# Replacing residues in a nanobody against a DUF2147 protein

The target, a bacterial DUF2147 domain-containing protein: MNRAISAAFLLVSSACVAETGFVEEALIGHYILVGKAVDSDHTYVGKVEVFATDGGLAVTRTINGTAAEGTAAVETALNGDAEVLRIRFAEAGVPFEETCLFRADLDNHARISCYLYRPGVRTENPGLEVFFHDRTAE

The starting nanobody: QVQLQESGGGLVQAGGSLRLSCAGSGRTDDINLMAWFRQAPGKEREFVSSINLYTGRTVYRDSVKGRFTIARDNAANAVYLQMNSLKPEDTAVYYCAAVDSVNFRPYWGQGTQVTVSS

In silico complex, binder last:
């Protein structure tokens, strides 16, 4: 299966930035992350950068000086009825996934609101993360 | 909440140049991305170029790379599309689009016609 996926994308082959979707281009930028951990009351603050790569959108998460890298994509959910931002990353070898609303009709500053969980593992108390645009980042 | 108005379209000979402008009004402080799309008769609307107003990142459709340039005019609260080396296949109605940072939904202008004669 991994070779078939690689074969399907072998001829994307060049190191150029992959063509991203129109809405996905608007998601590129820097964010302040405020979070609550999976299955824990632990809260944290950090940074998220969303950026383009050959394979689509990627993220870098930085919390207490520790960086984790991942992927991001606009995907459909609810059997095609909704668009969500799906983020996938690992921390200390543990995989995590986020399902994020980015088209919410909120009355405050723009933000992305995410449900954080471990894929394939029963999660009793999912994590929560909110990303606020950091328009001051350079 | 955001109104977009395109200008600068017209008739030009192949090899010529045009500059399209898009002026935003209303609540423009929250716009993250501005873009140009185009639609030729009988065809689907297609992406031409975008600029991320946060990072300055620009993206171009392959067929216009090296010929078209998108840029922000901060003094005029506008973006423009400089179109050089125009070809008849560039003939289309050109639409300005913007995506806000509140819910990432697009706003569209009404379009401006560009006609490139051979």
């Amino acid at each position: 299966m991994n070779r078939a996926i690689s074969a399907a994308f072998l001829l994307v082959s060049s190191a150029c930035v992959a063509e991203t979707g129109f809405v996905e281009e608007a998601l590129i930028g820097h964010y302040i992350l405020v979070g609550k951990a999976v299955d824990s009351d632990h809260t944290y603050v950090g940074k998220v950068e969303v950026f383009a790569t050959d394979g689509g959108l990627a993220v870098t998460r930085t919390i207490n000086g520790t960086a984790a890298e991942g992927t991001a994509a606009v995907e459909t959910a609810l059997n095609g009825d909704a668009e969500v931002l799906r983020i996938r990353f690992a921390e200390a070898g543990v995989p995590f996934e986020e399902t994020c609303l980015f088209r919410a009709d909120l009355d405050n500053h723009a933000r992305i609101s995410c449900y954080l969980y471990r894929p394939g593992v029963r999660t009793e108390n999912p994590g929560l993360e909110v990303f606020f645009h950091d328009r001051t980042a350079e | 909440q955001v109104q977009l108005q395109e200008s600068g379209g017209g008739l030009v000979q192949a090899g010529g140049s045009l500059r399209l402008s898009c002026a935003g009004s209303g609540r423009t402080d929250d716009i993250n991305l501005m873009a140009w799309f185009r639609q030729a008769p009988g065809k689907e609307r297609e992406f031409v170029s975008s600029i991320n107003l946060y990072t300055g990142r620009t993206v171009y459709r392959d067929s216009v790379k090296g010929r078209f340039t998108i840029a922000r005019d901060n003094a005029a609260n506008a973006v423009y599309l400089q179109m050089n080396s125009l070809k008849p296949e560039d003939t289309a109605v050109y639409y300005c689009a913007a995506v806000d940072s509140v819910n990432f939904r697009p706003y569209w202008g009404q379009g401006t016609q560009v006609t490139v004669s051979s």

The site combined a helical stretch of the target, including Phe22, Glu25, Ala26 and Leu27, with nearby Ile28, Phe102, Arg103, His133 and Arg135. The nanobody's CDR1 lay against the helix, CDR2 reached from Glu25 to Arg135, and CDR3 spanned Phe22, Arg103 and Arg135. Residues are numbered sequentially along each chain, without an antibody numbering scheme.

All structures and binding outcomes here were computed, and none was measured. Each step modified the parent, meaning the best design up to that point, and was compared with it.

## Step 1: R57K

With R57K in CDR2, the nanobody was expected to be a far weaker binder, and the parent stayed. Arg57 had formed a salt bridge with target Glu25 and rested against Ile28, whereas the lysine variant could not be placed reliably. Since the charge was preserved, arginine's reach and flat guanidinium group probably mattered.

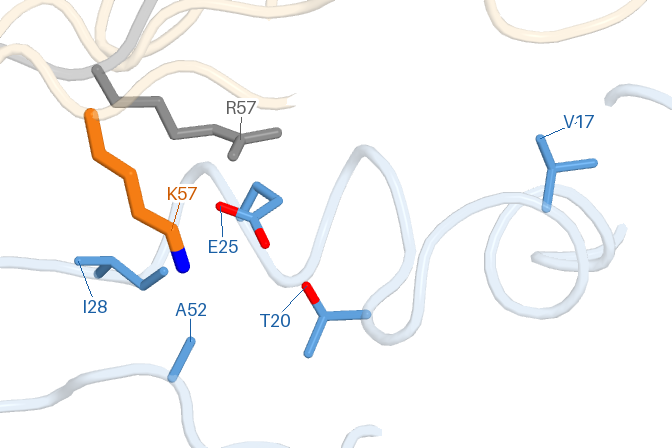
R57K near target Glu25 and Ile28, with the old side chain gray, the new one orange and target residues blue. In every panel, a dashed line is a polar contact in that particular model; the discussion ignores those that don't recur across predictions.

## Step 2: L33A

The CDR1 replacement L33A was expected to give a weaker binder and was dropped. Leu33 had covered target Phe22, Glu25 and Ala26, while alanine reached only Phe22 and Ala26. The binder's Ser50 and Arg57 picked up packing on Phe22 and Glu25 respectively, but apparently could not make up for the lost hydrophobic bulk.

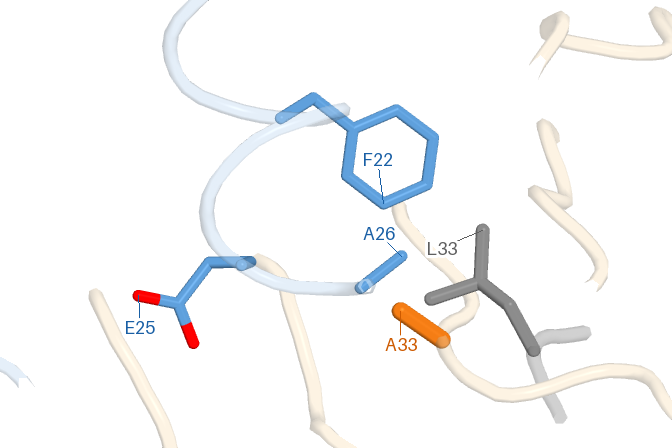
L33A beside target Phe22, Glu25 and Ala26.

## Step 3: D29G, S50M, Y54K, S101H

Combining D29G, S50M, Y54K and S101H produced a much weaker predicted binder, which was discarded. No dependable pose emerged. Binder Asp29 and Ser50 had been marginal, but Tyr54 had lain across target His133, Asp134 and Arg135, and Ser101 had hydrogen-bonded to Arg135. Placing lysine near that arginine may have been unfavorable, though its effect was not isolated.

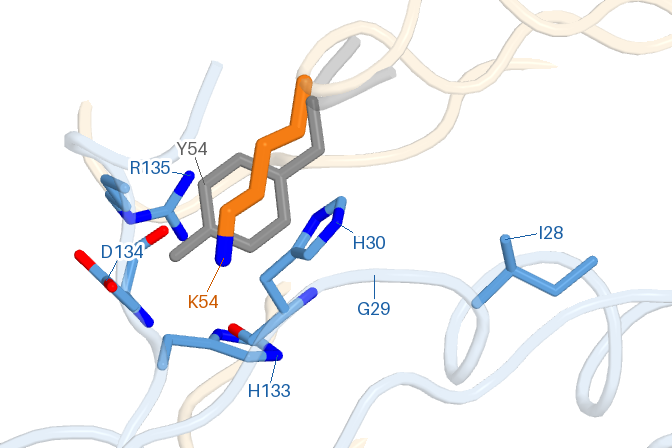
Y54K laid onto the parent's pose, near target His133, Asp134 and Arg135.

## Step 4: D30I, N32D, Y54F, F104W

The variant carrying D30I, N32D, Y54F and F104W was expected to bind far more weakly, so the parent remained. Its position on the target was uncertain. Binder Asn32 had hydrogen-bonded to the backbone of target Ala26, and aspartate lacks asparagine's donor group. Tryptophan might also have crowded the space that binder Phe104 filled against target Ala26, Leu27 and Phe102.

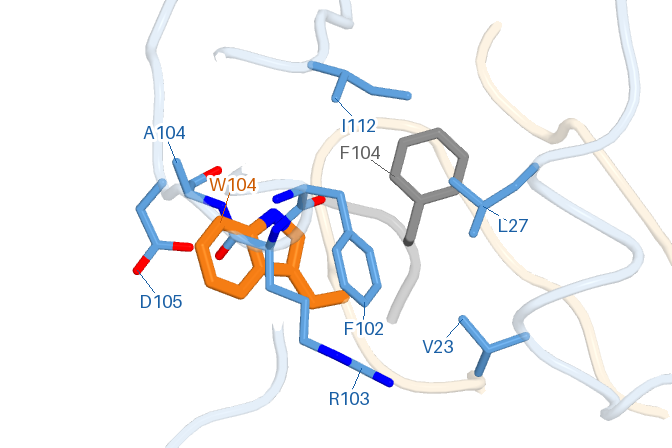
F104W laid onto the parent's pose, near target Leu27, Phe102 and Ile112.

## Step 5: N52M, T55S, N103D, R105H

A far weaker binder was predicted for N52M, T55S, N103D and R105H, and the set was rejected. Binder Asn52 had hydrogen-bonded to the backbone of target Glu25 and Ile28, which methionine only grazed, and Ser101 lost its bond to target Arg135. In CDR3, His105 packed on target Arg103, removing a like-charge pairing, while Asp103 shifted to target Ala104. The lost hydrogen bonds may have outweighed that relief.

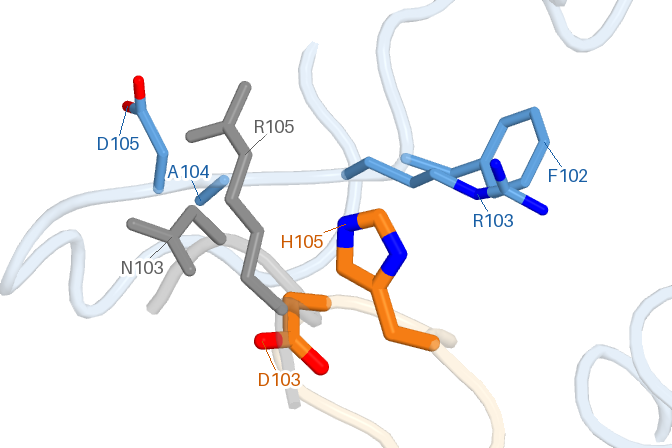
N103D and R105H near target Phe102, Arg103 and Ala104.

## Step 6: S101F

S101F in CDR3 left the expected binding essentially unchanged and was not adopted. Serine's hydrogen bond to target Arg135 gave way to ring packing on Ala110, His133 and Arg135, while binder Asn103 came away from target Arg103. The gains and losses seemed to cancel.

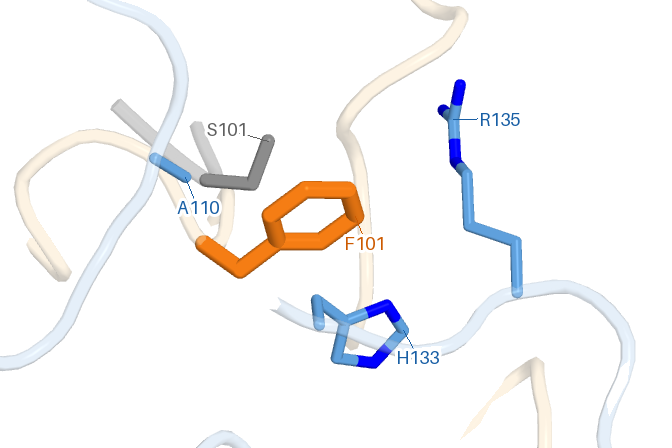
S101F beside target Ala110, His133 and Arg135.

## Step 7: N32M, R57F, R105D, P106H

Together, N32M, R57F, R105D and P106H were expected to make a much weaker binder, and none was kept. The complex could not be modelled with confidence. Aspartate at binder position 105 might have complemented target Arg103, but the same variant removed the side chains that bonded to target Ala26 and Glu25.

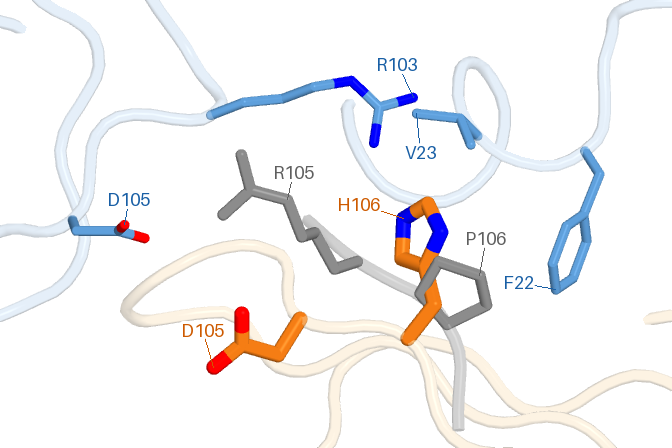
P106H and R105D laid onto the parent's pose, near target Phe22 and Arg103.

## Step 8: D30R, N32T, Y54F, F104E

Predicted binding fell sharply with D30R, N32T, Y54F and F104E, leaving the parent in place. Again there was no reliable pose. Glutamate put a charge where the binder's Phe104 had met hydrophobic target Leu27 and Phe102. That was a plausible cause, although the replacements also altered Asn32 and Tyr54, both hydrogen-bonding residues.

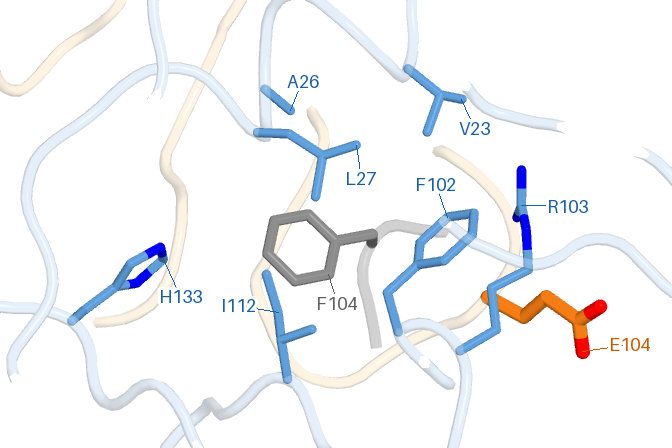
F104E laid onto the parent's pose, near target Ala26, Leu27 and Phe102.

## Step 9: S101D

The S101D variant was expected to be about as strong a binder as the parent, which was retained. Where serine had hydrogen-bonded to target Arg135, aspartate formed a salt bridge, and it also packed and hydrogen-bonded with His133. The cost of stripping water from a carboxylate may have offset these additions.

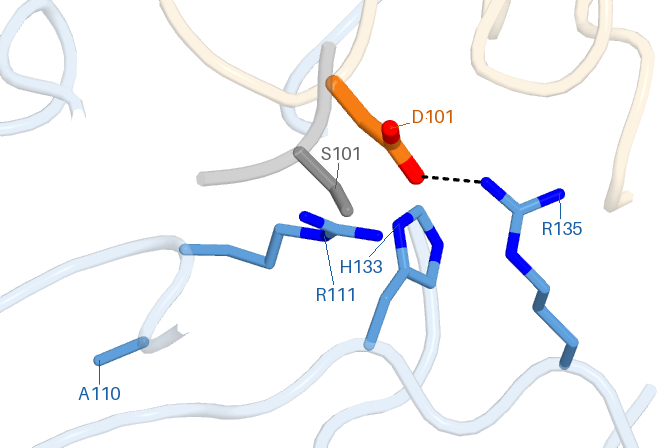
S101D beside target His133 and Arg135.

## Step 10: F104Y

With F104Y in CDR3, the design was expected to be a stronger binder and became the parent. Tyrosine preserved the packing on target Ala26, Leu27 and Phe102, along with its own backbone's hydrogen bond to Arg103. It added a hydrogen bond to target His133, suggesting that a hydroxyl fitted here without disturbing the ring.

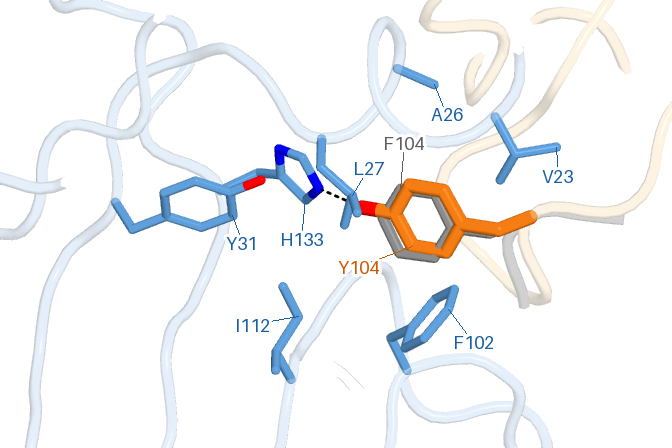
F104Y among target Ala26, Leu27, Phe102 and His133.

## Step 11: L33H, Y54W, R57H, N103V

The new parent was expected to become a far weaker binder with L33H, Y54W, R57H and N103V, so these were set aside. No trustworthy pose was found. Histidines displaced binder Leu33 from target Phe22 and binder Arg57 from Glu25. Both positions had already proved sensitive individually, making them likelier causes than the other replacements.

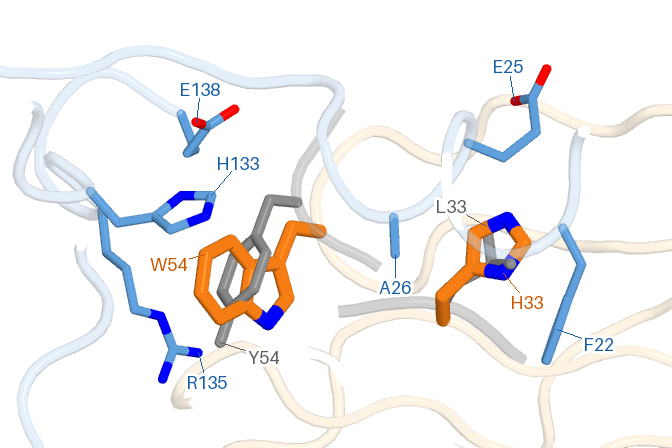
Y54W and L33H with target Phe22, Glu25, Ala26, His133 and Arg135.

## Step 12: N52H, Y54W, T58I, V99I

N52H, Y54W, T58I and V99I yielded a stronger predicted binder, and all were carried forward. In CDR2, His52 kept the hydrogen bond to target Ile28's backbone but not Glu25's. Trp54 gave up tyrosine's hydrogen bond to target Arg135 and spread across His133, Arg135 and Glu138. Position 58 made no steady contact before or after.

In CDR3, Ile99 added target Val23 to the packing on Phe22 and Ala26. Broader packing may explain the gain, despite some contacts lost by binder Asn32 and Thr55, but no single replacement could be credited.

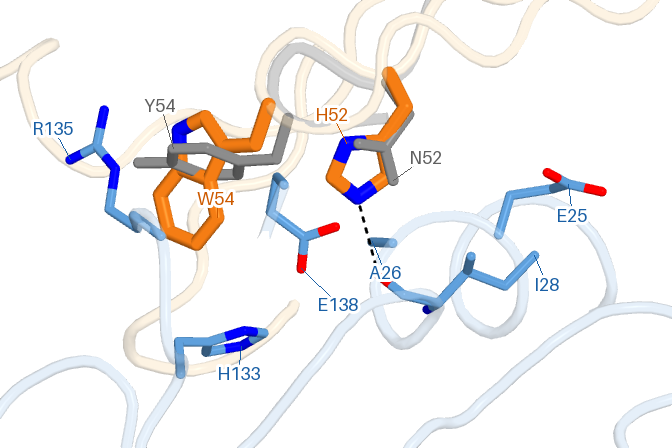
Y54W and N52H near target Ile28, His133, Arg135 and Glu138.

## Step 13: Y104F

Reverting with Y104F made no clear difference to expected binding, and tyrosine stayed. Phenylalanine packed on target His133 instead of hydrogen-bonding to it, and kept the other contacts. Binder Ser101 gained a backbone hydrogen bond to His133, and Val102 met target Arg111. In this background the hydroxyl appeared dispensable, perhaps because neighbors compensated.

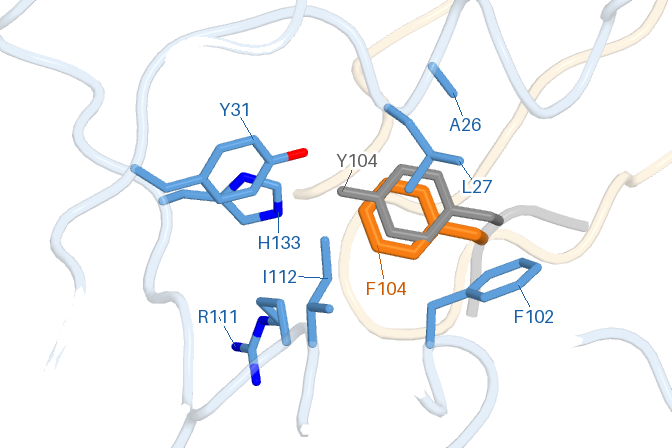
Y104F among target Ala26, Leu27, Phe102 and His133.

## Step 14: D30G, V59T, S101E, V102I

A much weaker binder was expected from D30G, V59T, S101E and V102I, and the parent stood. Binder Glu101 packed on target His133, and Ile102 formed a backbone-to-backbone hydrogen bond with target Ala104, where the old residues had only brushed the surface. Position 30 stayed out of steady contact, and position 59 still grazed target Glu25. These contacts did not explain the loss.

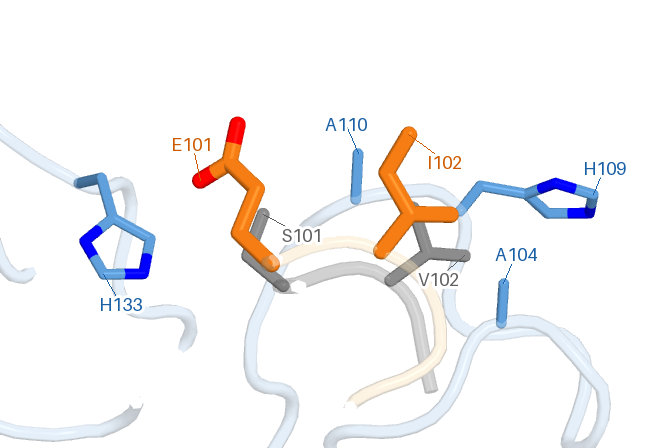
V102I and S101E near target Ala104, His109 and His133.

## Step 15: W54Y, T55V, S101V, N103D

Expected binding held level with W54Y, T55V, S101V and N103D, which were not kept. Binder Tyr54 packed only on target Arg135, and Val55 lost threonine's contact with Glu138. Meanwhile, Val101 settled against target His133, and Asp103 traded packing on target Arg103 for a backbone hydrogen bond. Tryptophan at position 54 therefore seemed replaceable, at least in this combination.

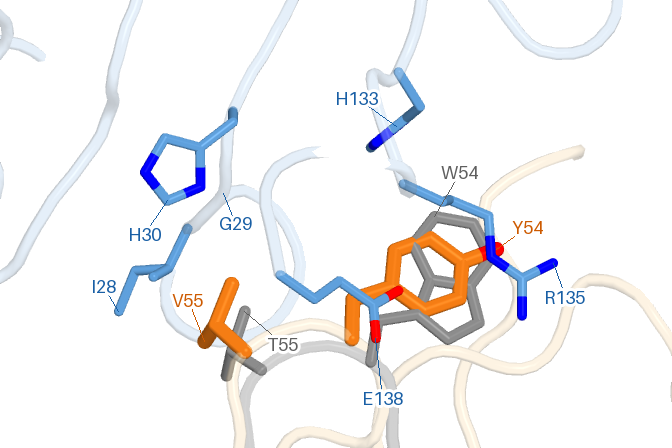
W54Y and T55V near target Ile28, Arg135 and Glu138.

## Step 16: D30G

On its own, D30G in CDR1 gave a binder expected to match the parent, and it was not adopted. Neither aspartate nor glycine touched the target consistently. This suggested that the loss in step 14 depended on the other replacements.

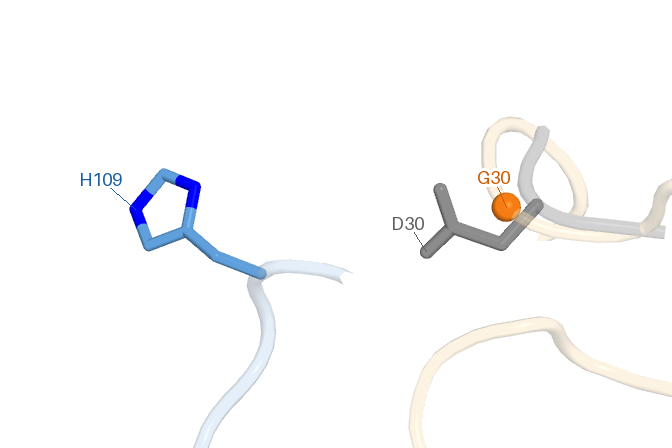
D30G with target His109.

## Step 17: S101G

Neither a stronger nor a weaker binder was predicted for S101G, so serine remained. Both residues only skimmed target Ala110 and His133, while binder Val102 gained packing on Ala110. The side chain at position 101 apparently contributed little in this parent.

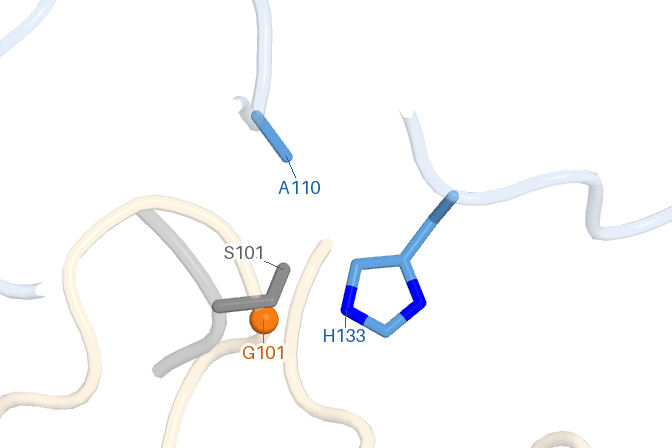
S101G near target Ala110 and His133.

## Step 18: T55R, V59T, S101T, Y104R

The design with T55R, V59T, S101T and Y104R was expected to be a far weaker binder and was rejected. Binder Arg55 made a salt bridge with target Glu138 and packed on Ile28, which Arg57 left, while Thr101 packed on His133. Arg104 still reached target Leu27 and Phe102 but lost Ala26 and the His133 hydrogen bond. A charge in this hydrophobic patch was probably costly, although V59T, shared with step 14, could also have contributed.

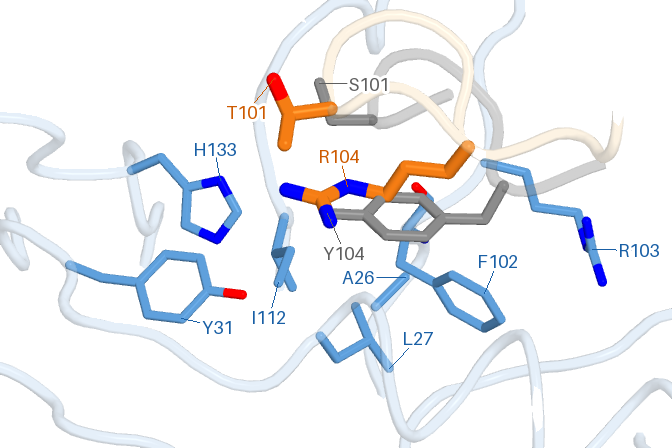
Y104R and S101T near target Leu27, Phe102, Ile112 and His133.

## What the predictions favor for this target

The best design came from step 12, carried N52H, Y54W, T58I, V99I and F104Y, and was expected to be a far stronger binder than the start, with a confidently modelled interface.

Its sequence: QVQLQESGGGLVQAGGSLRLSCAGSGRTDDINLMAWFRQAPGKEREFVSSIHLWTGRIVYRDSVKGRFTIARDNAANAVYLQMNSLKPEDTAVYYCAAIDSVNYRPYWGQGTQVTVSS

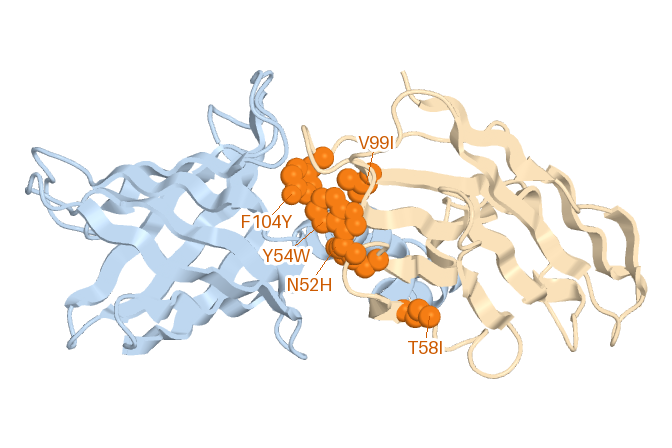
The final complex, with the target pale blue, the binder pale orange and side chains that differ from the start as orange spheres.

The predictions favor hydrophobic cover for the target's helix. Binder Leu33 and Ile99 covered Phe22 and Ala26, with Ala35, Phe37, Ala97 and Pro106 also surrounding Phe22. Binder position 104 suited tyrosine or phenylalanine against target Leu27 and Phe102, and position 54 suited tryptophan or tyrosine against Arg135.

Among polar contacts, they favor arginine at binder position 57, paired with target Glu25, and hydrogen-bond donors facing the target's backbone: Asn32 at Ala26, and histidine or asparagine at position 52 near Ile28. Binder position 101 tolerated varied single replacements without benefit.

The clearest things to avoid are lysine at binder position 57 and alanine at 33. Charged residues at 104, threonine at 59 and replacements of Asn32 also warrant caution, though they appeared only in combinations. An added salt bridge or hydrogen bond did not by itself ensure a stronger predicted binder.